Biochemist: What is the target, and where does the binder sit?

Structural biologist: It is a Pantoea protein containing a HicB-like antitoxin domain. The site spans a helix, with both acidic and nonpolar side chains, and a neighbouring strand and loop. The structures and outcomes all come from computation, not from laboratory measurement.

Biochemist: The target sequence is: MRYPIYIHRTDTGTYSGFVPDIQGCFFAGDTFNKTIEDAASAIDAHVEFTVNEGGRIPVARTFEIYADDPDCQGGTWAYIDVDLSKYDGRSVN

The starting minibinder, 85 residues long, is: SLKEEIEKIIKQIEVTEEHMNESDKKEAQKVLDLAKKLKKSLSDEEVIEILQELRDTVDEDSAYQVKLFVFLLIKLFEAKKEASQ

Co-folded model of the target and the binder:
């Protein structure tokens, strides 16, 4: 499944962001590449926790749905591919 | 390393608490303090005690993100323990 992530630069020049389709999924890094790695880890952790709690894996949407969100202005969009095959019988269509 | 992985969780807590109400932020700050303790050189008994304090910090009414951070910290130390065997 491919999740859009939103990334912005902080006042100190590091990177910070969140996954709009996964409530409360934030990430950060000192470089752009470390931030991407942190985002992938954060998504994996959130999905695992949601499944552990008996919830459904969040449906990935396009970033364009969030175009007018005030929290998503002035930064950069990227996509993270996540392999969900290990959650047999709980995959999101 | 373990210290680097704990530091990543600390940064996620700090970023997340900026978006929380005062009640949820207080719980997140308790988890943050315990995570900082876990970065120190600790005995196995001290780690067990801190992990138990983490479990006791959350209940059914805790914010989802607070529950998640506790889950991440406990999972991290459980994974390390298995790898050390």
């Amino acid at each position: 499944m491919r999740y859009p992530i939103y990334i912005h630069r902080t006042d100190t020049g590091t990177y910070s962001g969140f996954v709009p389709d996964i409530q409360g999924c934030f990430f950060a890094g000192d470089t752009f590449n470390k931030t991407i790695e942190d985002a992938a880890s954060a998504i994996d952790a959130h999905v695992e926790f949601t499944v552990n709690e008996g919830g459904r894996i969040p449906v990935a949407r396009t970033f364009e749905i969030y175009a007018d969100d005030p929290d998503c202005q002035g930064g950069t969009w990227a996509y993270i591919d996540v392999d969900l095959s290990k959650y047999d019988g709980r995959s999101v269509n | 390393s373990l210290k680097e992985e704990i530091e990543k969780i600390i940064k996620q807590i700090e970023v997340t608490e900026e978006h929380m109400n005062e009640s949820d932020k207080k719980e997140a700050q308790k988890v943050l303090d315990l995570a900082k303790k876990l970065k120190k050189s600790l005995s196995d008994e001290e780690v067990i005690e801190i992990l138990q304090e983490l479990r006791d910090t959350v209940d059914e009414d805790s914010a989802y993100q607070v529950k998640l951070f506790v889950f991440l910290l406990i999972k991290l130390f459980e994974a390390k323990k298995e790898a050390s065997q």

It faces the site with its first and fourth helices. What happens with arginine in place of the binder's Tyr64 and tyrosine in place of Phe71?

Structural biologist: Predicted affinity is higher, and this variant becomes the current lead. Arg64 preserves the packing against target Phe49 and hydrogen bond to Thr50, adding a salt bridge to Glu53. The binder's Tyr71 still lies against target Glu48, Phe49 and Asn52, and gains a hydrogen bond to Glu48. Either addition could contribute.

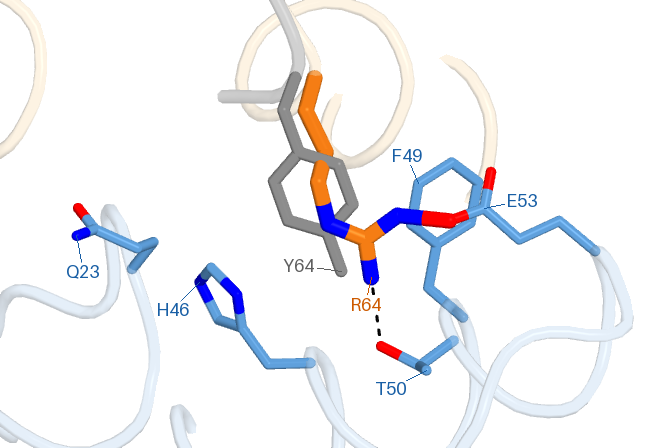
Arginine (orange) in place of Tyr64 (gray), with target Gln23, His46, Phe49, Thr50 and Glu53 in blue. The close-ups each come from a single predicted structure, whose polar contacts are dashed; the text follows the consensus of the predictions, so the two can differ.

Biochemist: And arginine in place of Gln12, on the first helix?

Structural biologist: Predicted binding is about the same, so the lead stands. Glutamine only grazes the target, whereas arginine pairs with its Asp38, hydrogen-bonds to Ser41 and packs against Ser41 and Ala42. Packing lost at the binder's Val15, Tyr71 and Lys75 may offset that.

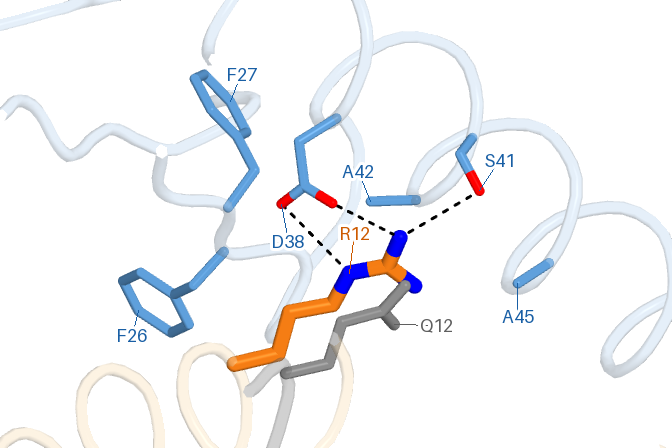
Arginine in place of Gln12, with target Asp38, Ser41 and Ala42.

Biochemist: What about asparagine in place of Gln65, on the fourth helix?

Structural biologist: The modelled interface improves, and the mutation is kept. Glutamine rests against Gly24 in the target's loop, while asparagine hydrogen-bonds to that glycine's backbone. Being one carbon shorter probably positions the amide better.

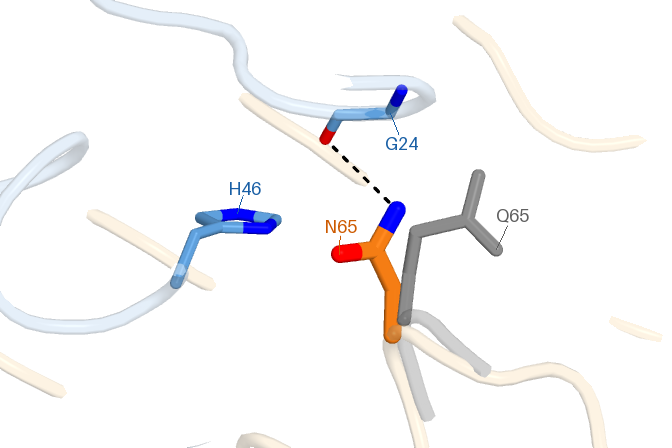
Asparagine in place of Gln65, with target Gly24 and His46.

Biochemist: Methionine in place of His19, with aspartate in place of Arg64?

Structural biologist: A large predicted loss, and neither is kept. In the lead, His19 touches target Phe26 and Arg64 engages target Phe49, Thr50 and Glu53, but the variant cannot be placed reliably. Aspartate may be repelled by Glu53, though the two mutations aren't separated.

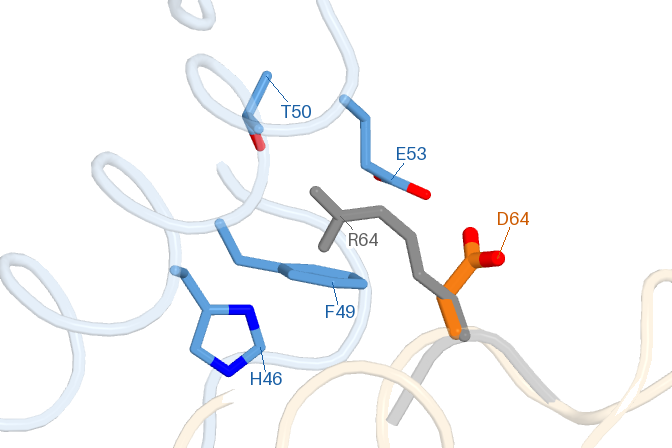
Aspartate in place of Arg64, overlaid on the earlier design's pose, with target Phe49, Thr50 and Glu53.

Biochemist: And glutamate in place of Arg64, alone?

Structural biologist: Predicted binding is weaker, so arginine stays. Glutamate only brushes target Phe49 and loses the bonds to Thr50 and Glu53. A negative charge seems poorly suited to this acidic end of the target's helix.

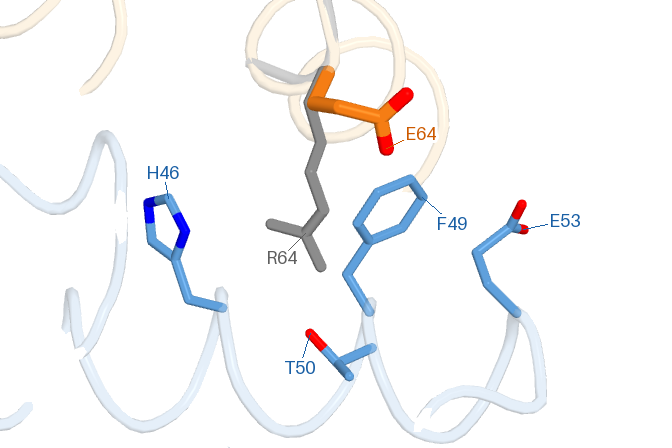
Glutamate in place of Arg64, with target Phe49, Thr50 and Glu53.

Biochemist: How about glutamine in place of Glu7 and lysine in place of Gln12?

Structural biologist: The pair is predicted to improve binding, and both join the current lead. Lys12 turns a glancing contact into a hydrogen bond with target Ser41 and packing against Ala45. The binder's Lys11 also gains a hydrogen bond to the backbone of target Ala28. Position 7 has no persistent contact either way, so lysine is the likelier contributor, although removing a negative charge could also suit an acidic site.

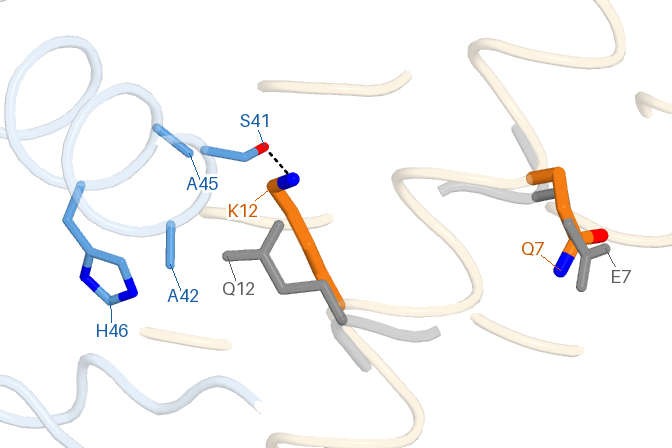
Lysine in place of Gln12 and glutamine in place of Glu7, with target Ser41, Ala42 and Ala45.

Biochemist: Tyrosine in place of Lys11, with glutamine in place of Leu72?

Structural biologist: Predicted affinity is much lower, and the lead is unchanged. Tyr11 hydrogen-bonds to the target backbone at Gly29 as well as Ala28, while the binder's Lys12 trades target Ser41 for Asp38. Gln72 hardly reaches target Ala45, where leucine packs. Losing that nonpolar contact is a plausible cause, but it isn't isolated.

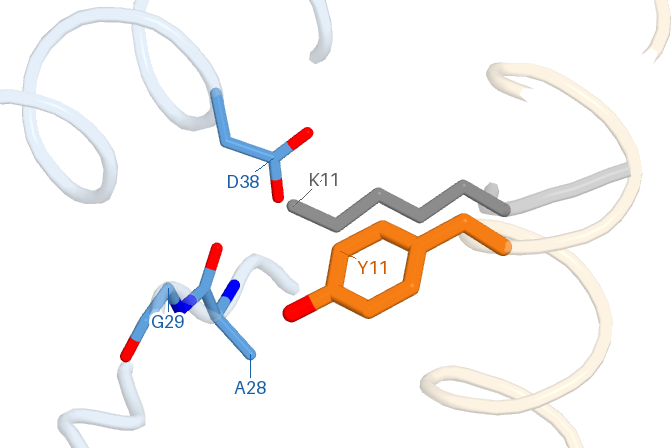
Tyrosine in place of Lys11, with target Ala28, Gly29 and Asp38.

Biochemist: Serine in place of Val47, on the binder's third helix, and phenylalanine in place of Tyr71?

Structural biologist: Predicted affinity is essentially unchanged, so neither is adopted. Position 47 has no lasting target contact with either side chain. Phe71 loses the hydrogen bond to target Glu48 but retains the ring's packing, suggesting that the hydroxyl is dispensable.

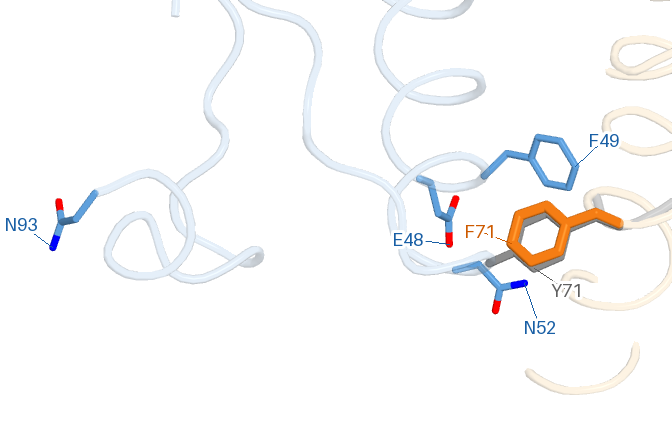
Phenylalanine in place of Tyr71, with target Glu48, Phe49 and Asn52.

Biochemist: What of histidine in place of Leu68 and arginine in place of Lys75?

Structural biologist: The modelled interface deteriorates sharply, and both are dropped. In the lead, Leu68 nestles against target Ala45, His46 and Phe49, while Lys75 only skims target Glu48. A polar ring may fit badly in leucine's spot, but there is no dependable model of the complex to support that.

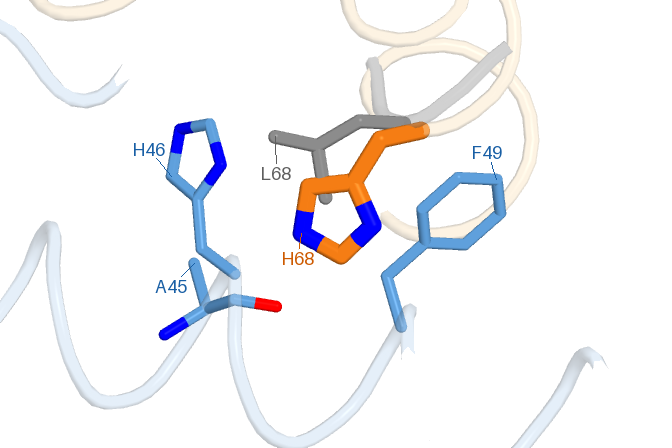
Histidine in place of Leu68, overlaid on the earlier design's pose, with target Ala45, His46 and Phe49.

Biochemist: Serine in place of Arg64, with leucine in place of Asn65?

Structural biologist: Predicted binding is far weaker, so the lead stays. Serine scarcely reaches target Phe49 and loses the hydrogen bond to Thr50. Leucine touches target Gly24, but its side chain cannot hydrogen-bond to the backbone. Both losses probably matter.

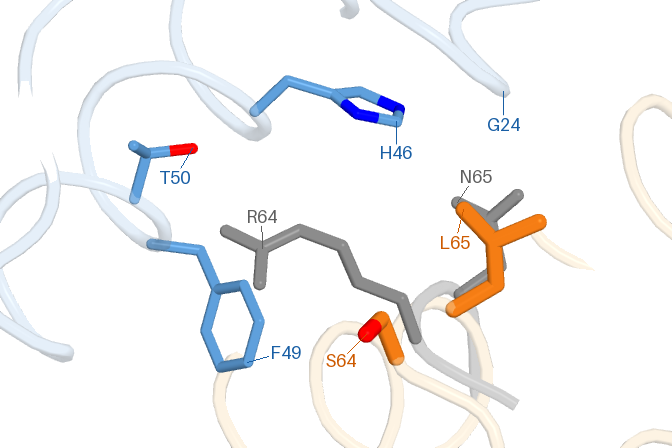
Serine in place of Arg64 and leucine in place of Asn65, with target Gly24, Phe49 and Thr50.

Biochemist: Now tyrosine in place of His19, proline in place of Arg64, isoleucine in place of Leu68 and histidine in place of Tyr71?

Structural biologist: Together they are predicted to impair binding severely, and none is kept. The original residues cover target Phe26 and much of the target's helix, while the variant's placement is uncertain. Proline and the beta-branched isoleucine could unsettle the binder's fourth helix, but no one mutation can be blamed.

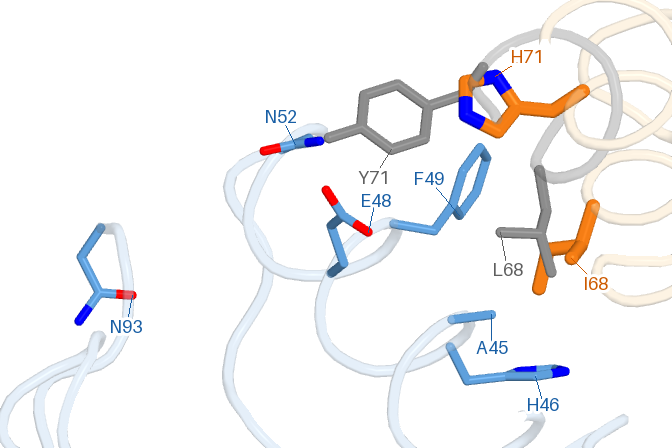
Histidine in place of Tyr71 and isoleucine in place of Leu68, with target Ala45, His46, Glu48 and Phe49.

Biochemist: And methionine in place of His19, with histidine in place of Tyr71?

Structural biologist: Predicted affinity is far lower, and the lead holds. Yet Met19 still meets target Phe26, and His71 reproduces tyrosine's packing and its hydrogen bond to target Glu48. The contacts don't explain this result.

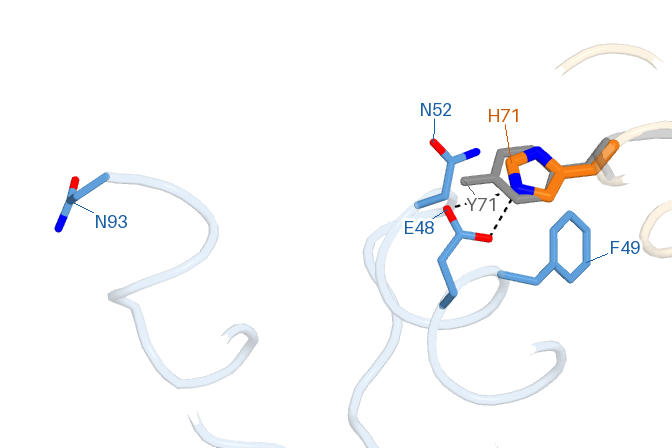
Histidine in place of Tyr71, with target Glu48, Phe49 and Asn52.

Biochemist: Proline in place of Lys11, leucine in place of Tyr71, and methionine in place of both Leu68 and Lys75?

Structural biologist: The predicted loss is large, and all are discarded. No trustworthy arrangement of the complex emerges. Proline may distort the first helix where Lys11 meets target Ala28, and changing binder positions 68 and 71 together may spoil the fit around target Phe49.

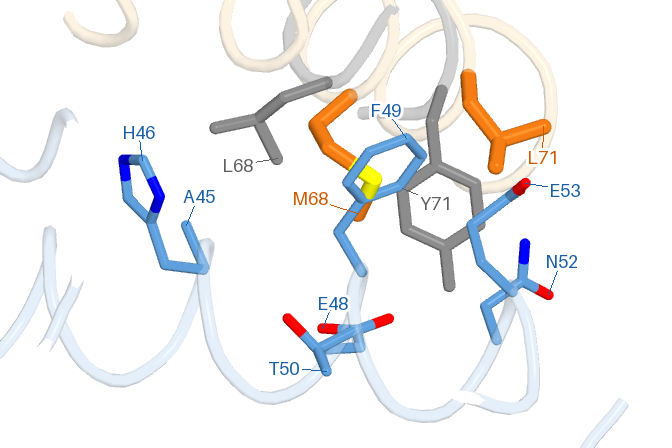
Methionine in place of Leu68 and leucine in place of Tyr71, overlaid on the earlier design's pose, with target Ala45, His46, Glu48 and Phe49.

Biochemist: Arginine in place of both Lys3 and Lys12, alanine in place of Leu54, and phenylalanine in place of Tyr71?

Structural biologist: Predicted binding is stronger, making this the current lead. Arg12 gives up lysine's contacts with target Ser41 and Ala45 for a salt bridge to Asp38, hydrogen bonds to the backbones of Phe26 and Asp38, and packing against Ala42. Its several hydrogen-bond donors let it link the target's strand and helix, which may explain the gain, though it isn't isolated. The binder's Phe71 keeps the ring's packing without the hydrogen bond, and positions 3 and 54 have no stable target contact before or after.

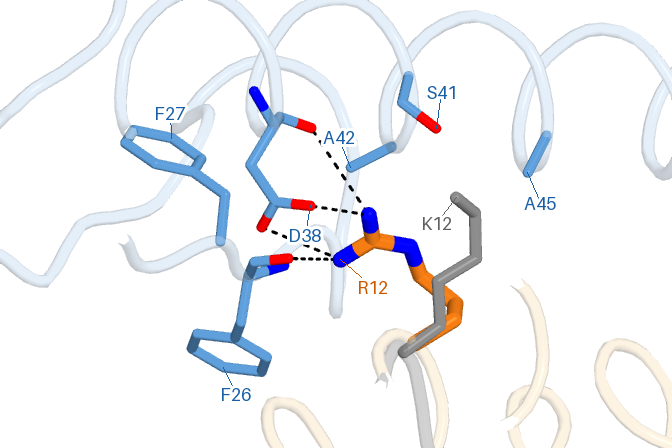
Arginine in place of Lys12, with target Phe26, Asp38, Ser41 and Ala42.

Biochemist: What does serine in place of Arg12 do?

Structural biologist: It is predicted to impair binding, so arginine remains. Serine holds none of arginine's contacts, presumably because it is too short, and the binder's Lys11 also loses its salt bridge and packing with target Asp38.

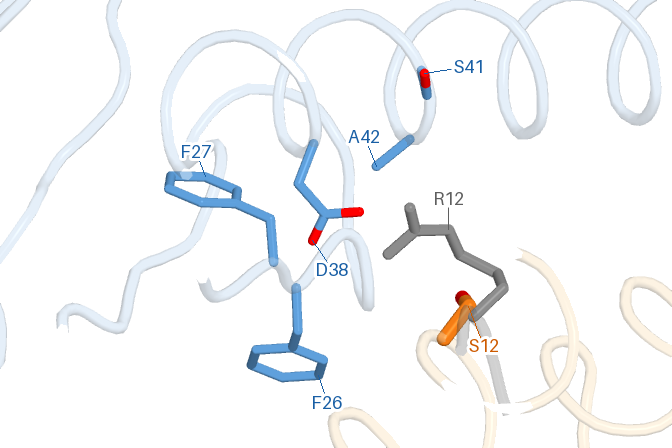
Serine in place of Arg12, with target Phe26, Asp38 and Ala42.

Biochemist: Methionine in place of Leu72?

Structural biologist: The modelled interface deteriorates greatly, and leucine stays. Both side chains lie against target Ala45. Elsewhere, the binder's Thr16 gains packing with target Phe26, while Lys11 lets go of target Ala28 and Asp38. The longer side chain may subtly alter how the binder sits, but the local contact doesn't account for so large a loss.

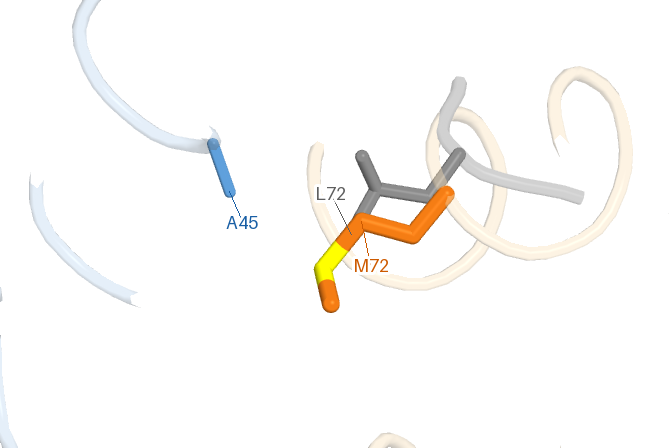
Methionine in place of Leu72, with target Ala45.

Biochemist: Tyrosine in place of Lys11, histidine in place of Val15, and phenylalanine in place of both Thr16 and Leu68?

Structural biologist: Predicted binding is much weaker, and none carries forward. Tyr11 touches target Ala28 without lysine's polar bonds, and His15 loses valine's packing across target Phe26, Phe27 and Ala28. The binder's Phe16 now leans on target Phe26, and Phe68 retains leucine's partners. However, the binder shifts, and its His19, Asn65 and Phe71 each lose a contact, which suggests too much added bulk.

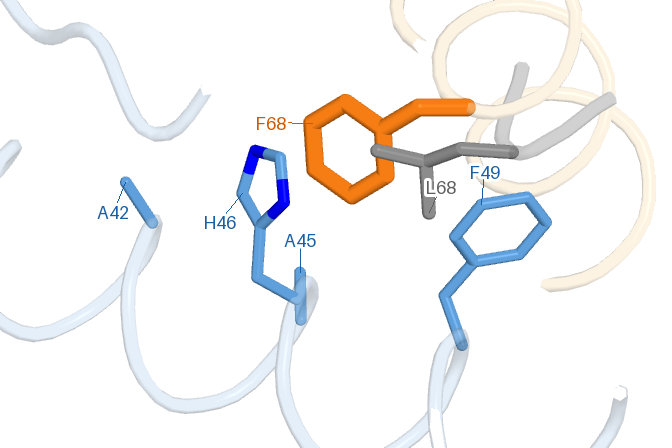
Phenylalanine in place of Leu68, with target Ala45, His46 and Phe49.

Biochemist: And phenylalanine in place of Lys11, alone?

Structural biologist: There is no clear predicted gain or loss, so lysine stays. The ring rests against target Ala28 and Asp38, giving up lysine's hydrogen bond and salt bridge. Either packing compensates, or those bonds contribute little.

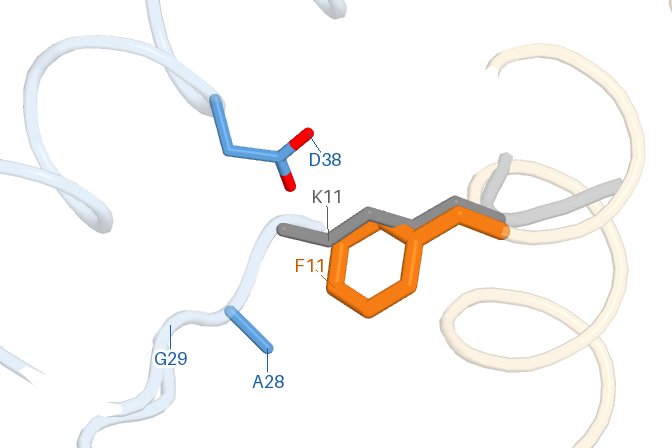
Phenylalanine in place of Lys11, with target Ala28, Gly29 and Asp38.

Biochemist: Glutamate in place of Asn65?

Structural biologist: Predicted affinity is lower, and asparagine is retained. Like glutamine and leucine, glutamate touches target Gly24 without hydrogen-bonding to its backbone, which supports the idea that a short amide fits this loop.

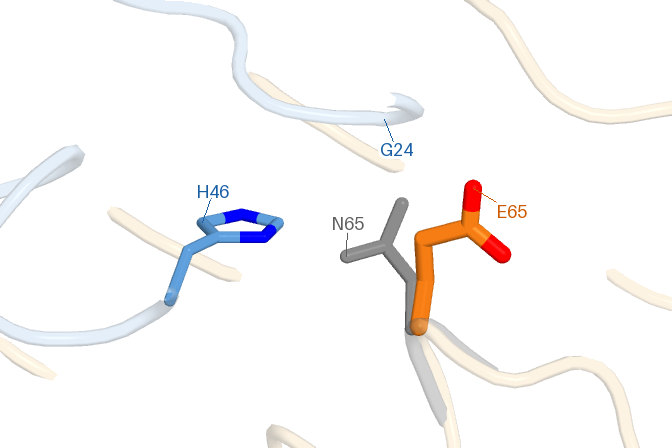
Glutamate in place of Asn65, with target Gly24 and His46.

Biochemist: Which design comes out best overall?

Structural biologist: The current lead, with a confidently modelled interface and much higher predicted affinity than the start. It carries Arg3, Gln7, Arg12, Ala54, Arg64 and Asn65, with position 71 back at phenylalanine.

Its sequence is: SLREEIQKIIKRIEVTEEHMNESDKKEAQKVLDLAKKLKKSLSDEEVIEILQEARDTVDEDSARNVKLFVFLLIKLFEAKKEASQ

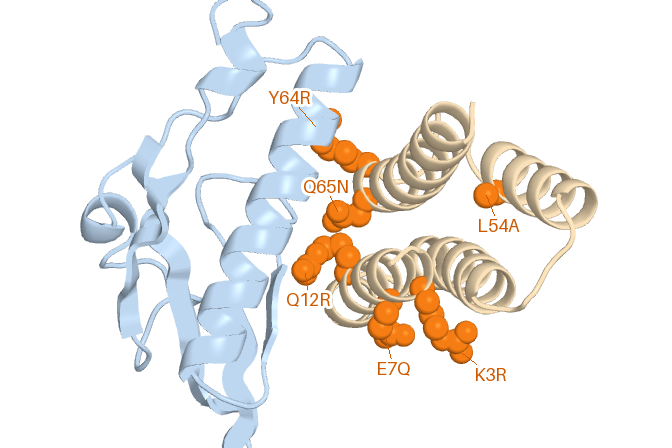
The final complex, with the target pale blue, the binder pale orange and side chains that differ from the start as orange spheres.

Biochemist: So what does this target want from a binder?

Structural biologist: The predictions favor a closely fitted nonpolar centre. The binder's Leu68, Leu72 and phenylalanine or tyrosine at 71 cover the target's helix around Ala45 and Phe49. Beside them, binder Lys67 rests on target Phe49, and Lys75 pairs with target Glu48. The binder's Val15 and His19 cover the strand around target Phe26, though neither is varied alone.

Around that centre, they favor long, positive side chains and one short amide: arginine at 64 for target Thr50 and Glu53, asparagine at 65 for the backbone of target Gly24, and arginine at 12 for target Asp38, although its benefit seems to depend on the surrounding sequence. Binder position 11 accepts lysine or phenylalanine.

They disfavor acidic residues at binder positions 64 and 65, serine at 12 and methionine at 72. Less certainly, because these come in combinations, they disfavor histidine at 68 or 71, glutamine at 72, proline in the contacting helices and several bulky rings added at once.